# Substitutions in a nanobody directed at a DUF7718 domain-containing protein

Target, a DUF7718 domain-containing protein: MSATEYVVPLGENARKRHYHESEKGKITAFVVQLEVFVNDQWREVIRYDSAHGFAHMDRYYLDGRKVKKDLNLDLSEALTLADEDIKENWKAYQRVFLEGR

Starting nanobody (VHH): EVQLVESGGGLVQPGGSLRLSCAASGFRFSIAYMSWVRQAPGKGLEWVADILLVIDETYYVDSVKGRFTISRDNAKKSLYLQMNSLRAEDTAVYYCAYWTSSDEDLSNYGHRGQGTLVTVSS

Co-folded model of the target and the binder:
């Protein structure tokens, strides 16, 4: 089992957190999430993970609302999607989280 | 090269409906942040609707809520705008737009097609 964890700054008040585990070249677990800094704390905005053995996404809002979605992807595909979505769209996610649109 | 081609515009009476389409290529459609924007005669660009395609999250300007619906077909790499209960003030050239976090300004709409004209008139 191999594990990797790191945090990537995206902007002054935004960062991506990445964690995955692999065995024999296969992803067995992951967490990838966008965090934004607001009201003196880092808040989760969107989180992709492999809890319960399958890939899903949790979407968070400033008012505390939360939405969950199963991804219907294998773990490797979901990890790649999660990293790419956050890289491409973190400004949109941040704007929606802070301003509602 | 990013390409966006809008279609489905035309002349329609008030209260009528149209469905706009946007064929997209040159980027990863399924993870895109995409918009419909419009330009009325003699006016600037106005935002109409957004979608974050990965999570299927949609947003609308207040003047179109309940009348317009943004949607997509990932297999066809196509974005749609269903416009119902059309009004004269909806008359405009409609563009689909593509935006990424590498853009400096979310309101720029620099990646957009040539547009499709919608005319709502008696």
């Amino acid at each position: 089992m191999s594990a990797t964890e790191y945090v990537v700054p995206l902007g002054e008040n935004a960062r991506k957190r990445h964690y995955h585990e692999s065995e024999k070249g296969k992803i067995t677990a992951f967490v990838v999430q966008l965090e934004v800094f607001v009201n003196d704390q880092w808040r989760e905005v969107i989180r992709y993970d492999s809890a319960h053995g399958f890939a899903h996404m949790d979407r968070y809002y400033l008012d505390g609302r939360k939405v969950k979605k199963d991804l219907n992807l294998d773990l490797s595909e979901a990890l790649t999607l999660a990293d790419e979505d956050i890289k491409e769209n973190w400004k949109a996610y941040q704007r929606v989280f802070l301003e509602g649109r | 090269e990013v390409q966006l081609v809008e279609s489905g515009g035309g002349l329609v009476q008030p209260g009528g409906s149209l469905r706009l389409s946007c064929a997209a290529s040159g980027f990863r459609f399924s993870i895109a942040y995409m918009s419909w924007v419009r330009q009325a005669p003699g006016k600037g660009l106005e935002w109409v609707a957004d979608i974050l395609l990965v999570i299927d999250e949609t947003y609308y300007v207040d003047s179109v809520k309940g009348r317009f619906t943004i949607s997509r077909d990932n297999a066809k790499k196509s974005l749609y705008l269903q416009m119902n209960s059309l009004r004269a003030e909806d008359t405009a050239v409609y563009y689909c737009a593509y935006w990424t976090s590498s853009d400096e300004d979310l309101s720029n709409y620099g990646h957009r097609g040539q547009g499709t004209l919608v005319t709502v008139s008696s």

The site combines a helical stretch of the target, from Thr80 to Val96, with strand residues including Met57, Arg59 and Tyr61, and the loop residue Arg101. The binder's CDR1 and CDR3 meet the helical stretch, while CDR2 reaches across all three parts. Numbering is sequential along each chain and follows no antibody scheme. All structures and binding effects are computed predictions, with no experimental measurement.

Each design is compared with the parent, the best design up to that point. Substitutions are always in the binder and are carried forward only where stated.

Design 1. Asp50 to Tyr in CDR2 lowers computed binding. The aspartate forms a salt bridge with target Arg101, whereas the tyrosine rests against that arginine and target Val96. The added packing apparently cannot replace the charge pair.

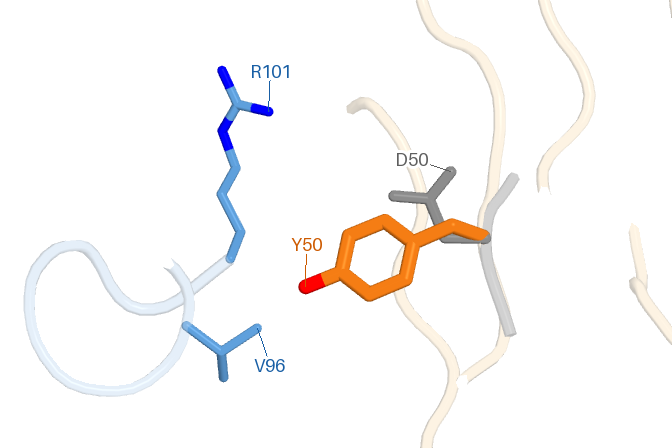
Asp50 to Tyr beside target Val96 and Arg101, with the old side chain gray, the new one orange and target residues blue. In every panel, a dashed line is a polar contact in that particular model; the text goes by what most predictions agree on, which may be fewer bonds.

Design 2. With Ile55 to Thr in CDR2, computed binding goes up, and this design becomes the parent. Threonine keeps the contacts with target Met57 and Tyr93 but gives up those with Ile46 and Arg59. Target Leu81 now meets binder Ile31 instead of Val54. A smaller, more polar side chain may fit better in this partly charged patch.

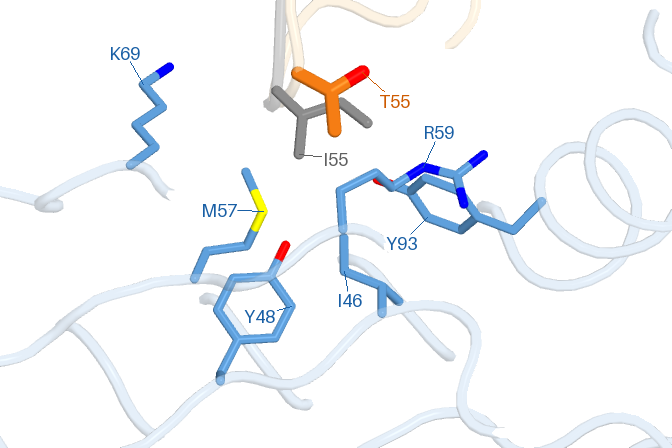
Ile55 to Thr among target Ile46, Met57, Arg59 and Tyr93.

Design 3. Ile31 to Pro in CDR1 sends computed binding sharply down. Contact with target Leu81 and the backbone hydrogen bond to target Asn89 survive, but packing against target Glu84 passes to binder Arg28. This modest rearrangement hardly explains so large a loss; proline may strain the loop.

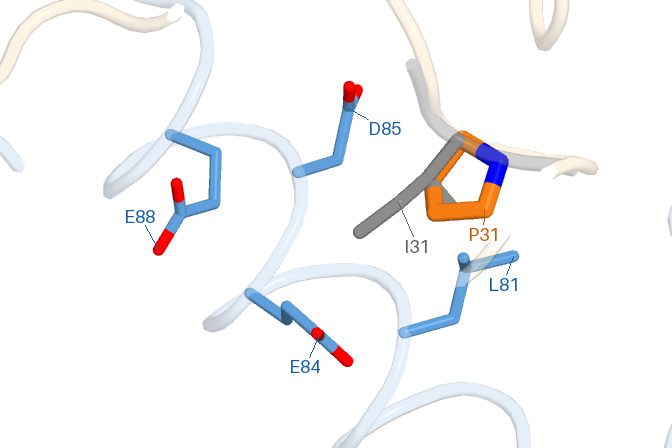
Ile31 to Pro near target Leu81, Glu84, Asp85 and Glu88.

Design 4. Computed binding goes down with Thr55 to Trp. The indole adds contacts with target Ile46, Asp58 and Arg59 and a hydrogen bond to Tyr93, but binder Glu57 stops packing against target Arg59 and Tyr61. Bulk here seems to gain contacts at a neighbor's expense.

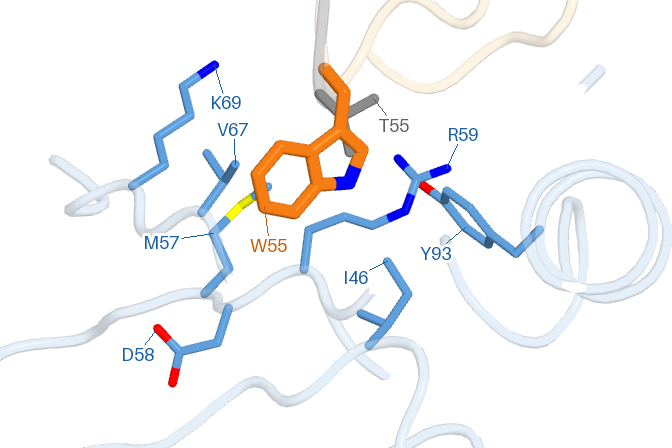
Thr55 to Trp among target Ile46, Met57, Asp58, Arg59 and Tyr93.

Design 5. Asp56 to Pro in CDR2 leaves computed binding about the same. The aspartate only grazes target Lys69, and proline has no lasting partner. Some packing is lost elsewhere, including that of binder Val54 against target Asp85, without evident cost.

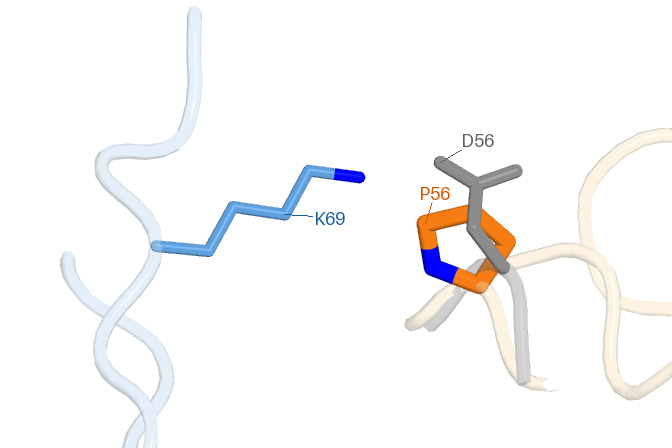
Asp56 to Pro near target Lys69.

Design 6. Val54 to Asn in CDR2 brings computed binding down. Packing against target Asp85 gives way to hydrogen bonds with target Tyr48, Asp85 and Tyr93, and binder Glu57 and Leu106 also lose packing. The new bonds may not repay the cost of stripping water from the amide.

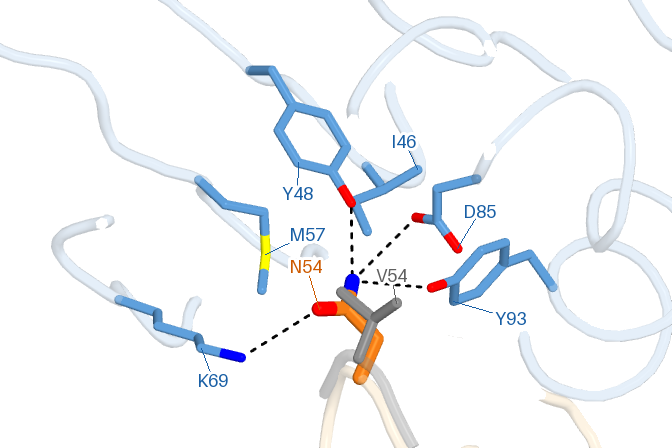
Val54 to Asn among target Tyr48, Lys69, Asp85 and Tyr93.

Design 7. On changing Ser101 to Asn in CDR3, computed binding falls. Serine hydrogen-bonds to the backbone of target Glu88, Trp90 and Lys91, and its own backbone pairs with that of Glu88. Asparagine reaches the backbone of target Lys87 but loses this pairing and the Trp90 contacts, suggesting a poorer fit.

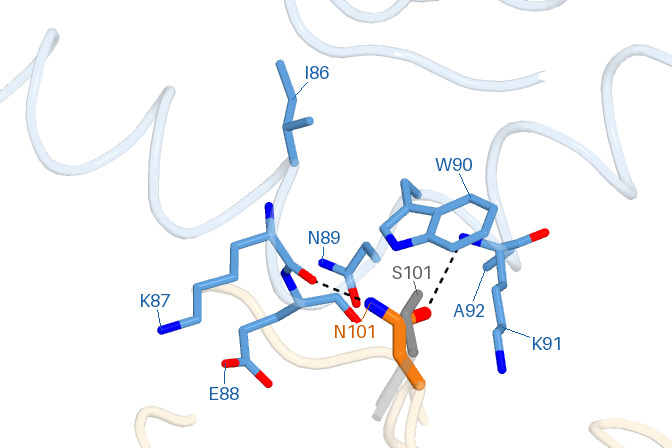
Ser101 to Asn beside target Lys87, Glu88, Trp90 and Lys91.

Design 8. Leu106 to Trp in CDR3 makes little difference to computed binding. Leucine lies against target Arg95, while tryptophan finds no stable contact. The leucine's packing therefore appears dispensable in this parent.

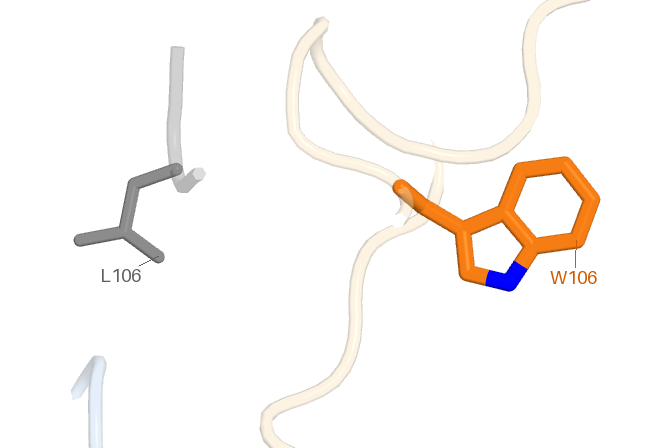
Leu106 to Trp, with the parent overlaid on the new pose and no target residue close enough to draw.

Design 9. Combining Ser101 to Asn with Leu106 to Pro drives computed binding far down. Asparagine again loses the backbone pairing with target Glu88, proline leaves target Arg95, and binder Asp50 loses a salt bridge to that arginine. The drop exceeds that of design 7, so proline probably adds a penalty, perhaps by restricting the CDR3 backbone.

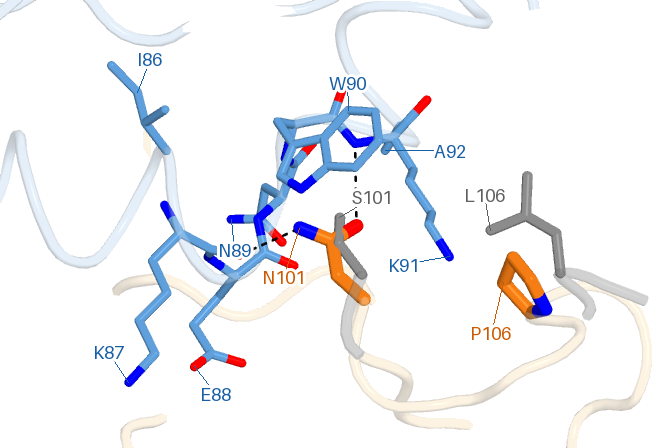
Ser101 to Asn and Leu106 to Pro, with target Lys87, Glu88, Trp90 and Lys91.

Design 10. Glu57 to Asp in CDR2 greatly lowers computed binding. The salt bridge to target Arg59 and hydrogen bond to target Tyr61 remain, but packing against both disappears. Binder Tyr33 and Asp50 also lose their bonds to target Arg95. Glutamate's extra methylene seems to matter even with the charge conserved.

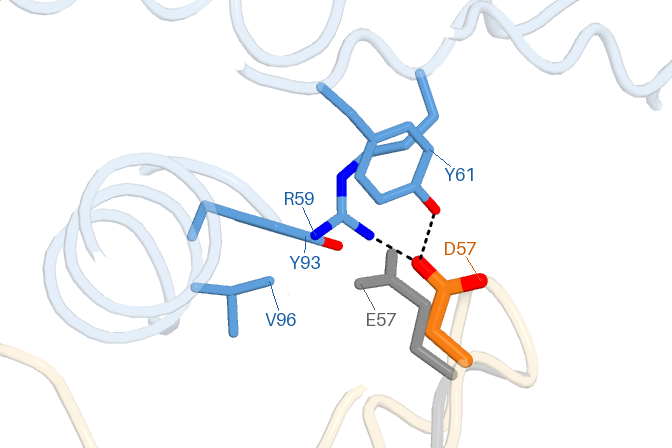
Glu57 to Asp near target Arg59, Tyr61, Tyr93 and Val96.

Design 11. Computed binding holds roughly level with Ser101 to His. Histidine gives up serine's bonds to the target backbone, but packs against target Lys87 and Glu88 and hydrogen-bonds to the latter. These contacts may compensate, along with new bonds from binder Thr100 to target Glu88 and binder Tyr109 to target Arg101.

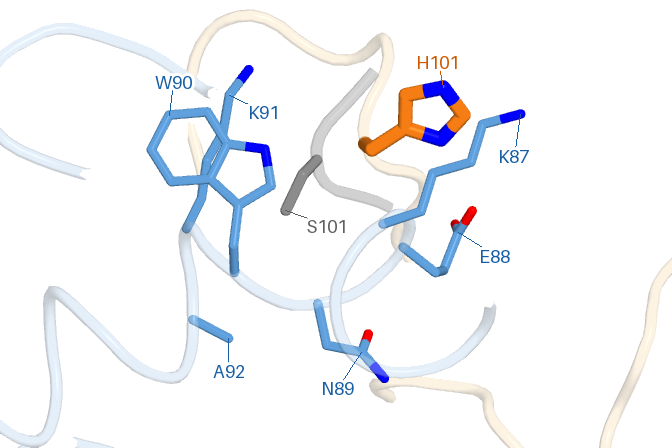
Ser101 to His beside target Lys87, Glu88, Trp90 and Lys91.

Design 12. Leu106 to Tyr leaves computed binding essentially unchanged. The contact with target Arg95 goes and nothing replaces it. As with tryptophan, an aromatic ring is tolerated without engaging the target.

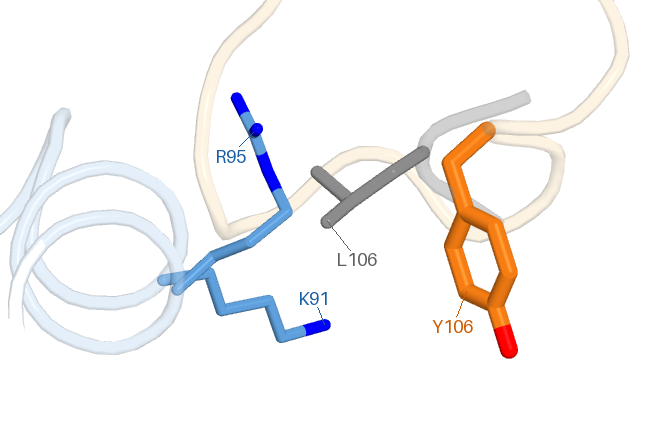
Leu106 to Tyr near target Lys91 and Arg95.

Design 13. With Ser102 to Glu in CDR3, computed binding stays about where it is. Serine has no regular partner, whereas glutamate forms a salt bridge with target Lys87. Such a pair, if exposed to water, may yield little net gain.

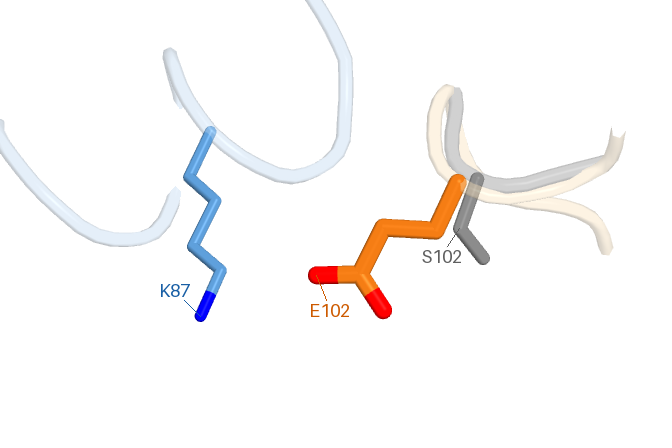
Ser102 to Glu near target Lys87.

Design 14. Leu52 to Phe in CDR2 and Ser107 to Asp in CDR3 together raise computed binding, and both are carried forward. Phenylalanine keeps target Tyr93 and trades Asn89 for the nonpolar Ala92 and Val96. Position 107, previously unengaged, takes over the salt bridge to target Arg95 from binder Asp50, and binder Asp56 pairs with target Lys69. Either substitution, or both, could account for the gain.

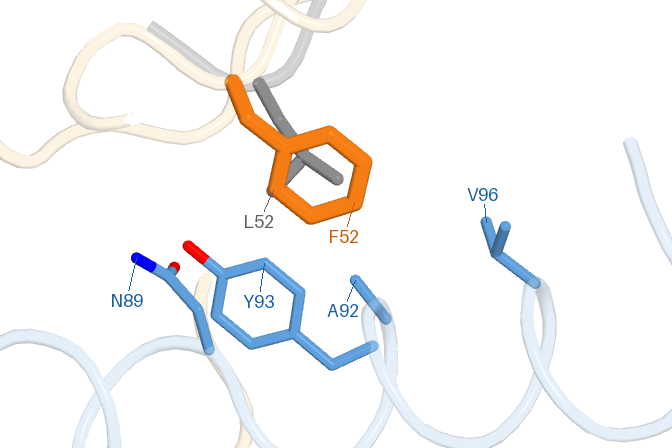
Leu52 to Phe among target Asn89, Ala92, Tyr93 and Val96.

Design 15. Ile31 to Tyr with Asp107 to Glu takes computed binding down. Tyrosine retains contact with target Leu81 and Asn89 but loses Glu84, and the longer acid no longer pairs with target Arg95. The two effects cannot be separated.

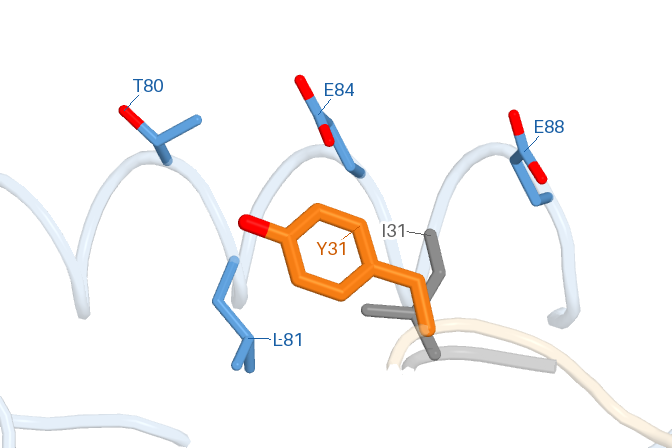
Ile31 to Tyr near target Thr80, Leu81, Glu84 and Glu88.

Design 16. After Trp99 to Ile in CDR3, computed binding goes up, giving a new parent. Tryptophan rests on target Ala92, while isoleucine merely brushes target Asn89. However, binder Tyr98 now packs against and hydrogen-bonds to target Glu88, so removing bulk may let the loop settle more favorably.

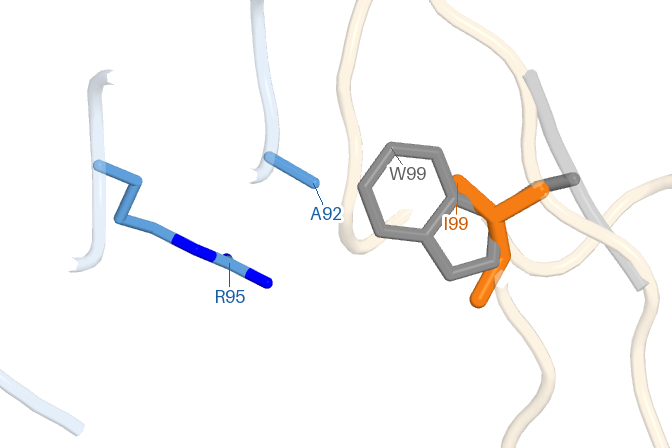
Trp99 to Ile near target Ala92 and Arg95.

Design 17. Tyr98 to Arg in CDR3 has no clear effect on computed binding. A salt bridge to target Glu88 replaces the tyrosine's hydrogen bond and packing, and binder Thr100 loses its packing there too. The exchange appears about even.

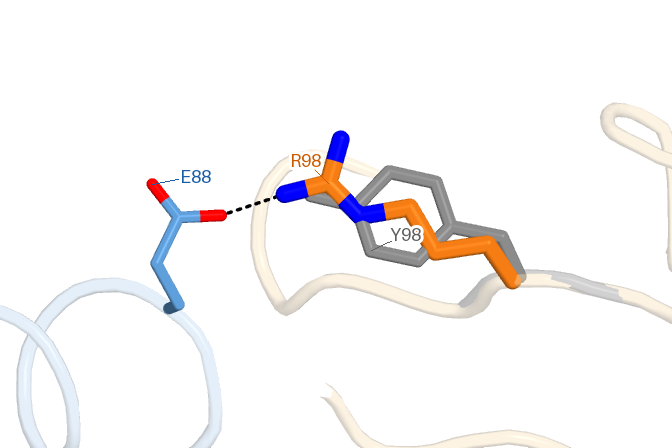
Tyr98 to Arg beside target Glu88.

Design 18. Pairing Val54 to Leu with Leu106 to Pro lowers computed binding. Leu54 keeps valine's contacts and adds target Leu81. Pro106 loses the parent's packing against target Lys91, Ala92 and Arg95, and the salt bridge from binder Asp107 to that arginine breaks. Proline is a plausible cause, given design 9, but neither substitution is tested alone.

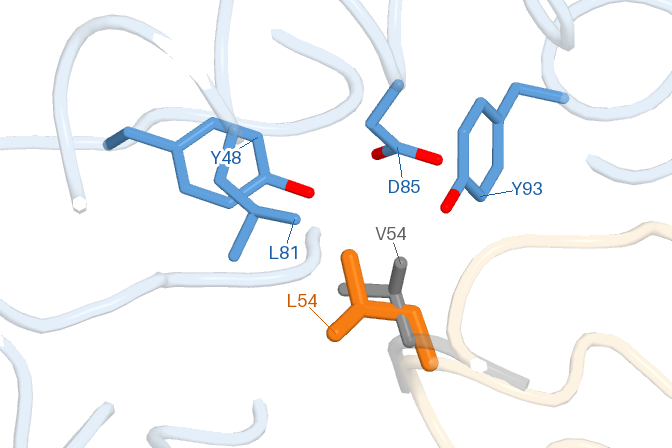
Val54 to Leu among target Tyr48, Leu81, Asp85 and Tyr93.

Design 19. With Ser101 to Arg and Tyr109 to Leu in CDR3, computed binding drops steeply. The new arginine forms a salt bridge with target Glu88 but forfeits serine's bonds to the target backbone. Position 109 loses a marginal contact with target Arg101, and binder Ile31 no longer packs against target Leu81 and Glu84. The arginine may displace the binder, although its share of the loss is unresolved.

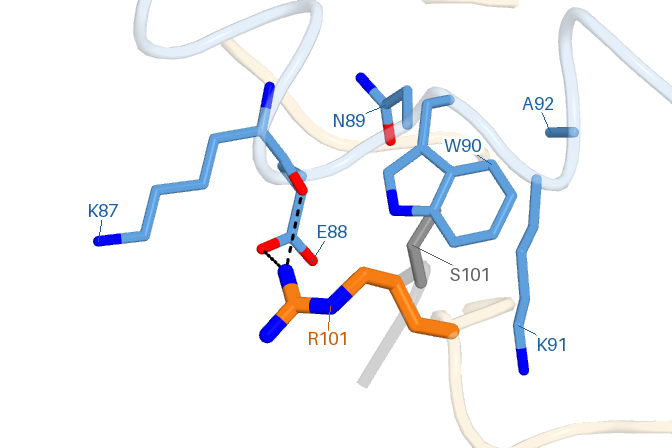
Ser101 to Arg beside target Lys87, Glu88, Trp90 and Lys91.

Design 16 is the best overall, with computed binding far above that of the start and a confidently predicted interface. It carries Leu52 to Phe, Ile55 to Thr, Trp99 to Ile and Ser107 to Asp.

Final nanobody: EVQLVESGGGLVQPGGSLRLSCAASGFRFSIAYMSWVRQAPGKGLEWVADIFLVTDETYYVDSVKGRFTISRDNAKKSLYLQMNSLRAEDTAVYYCAYITSSDEDLDNYGHRGQGTLVTVSS

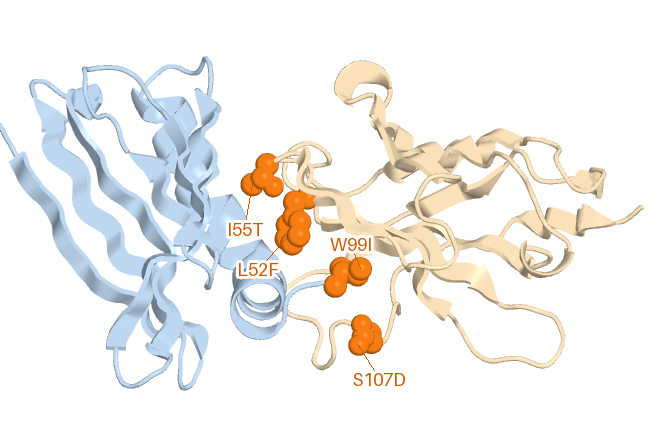
The whole final complex, with the target pale blue, the binder pale orange and side chains that differ from the start as orange spheres.

For this target, the predictions favor acidic side chains of suitable length facing its basic residues. The clearest cases are binder Glu57 against target Arg59 and Tyr61, and binder Asp50 against target Arg101. The best design also pairs binder Asp107 with target Arg95. Along the helical stretch, the favored arrangement is nonpolar, with binder Ile31 on target Leu81 and Glu84, binder Val54 on target Asp85 and nearby Tyr48, and binder Phe52 on target Ala92, Tyr93 and Val96. Support for Phe52 and Asp107 is joint.

Elsewhere in the binder, the predictions prefer a compact threonine at 55 and isoleucine over tryptophan at 99. Serine at 101 suits the target backbone around Glu88 to Lys91, with histidine a comparable alternative, while positions 56, 98, 102 and 106 tolerate some change. The predictions argue against proline at 31 and probably at 106, tyrosine at 50, asparagine at 54 or 101, bulk at 55 and a shorter acid at 57. Extra contacts alone do not reliably raise computed binding, particularly when neighboring residues lose theirs.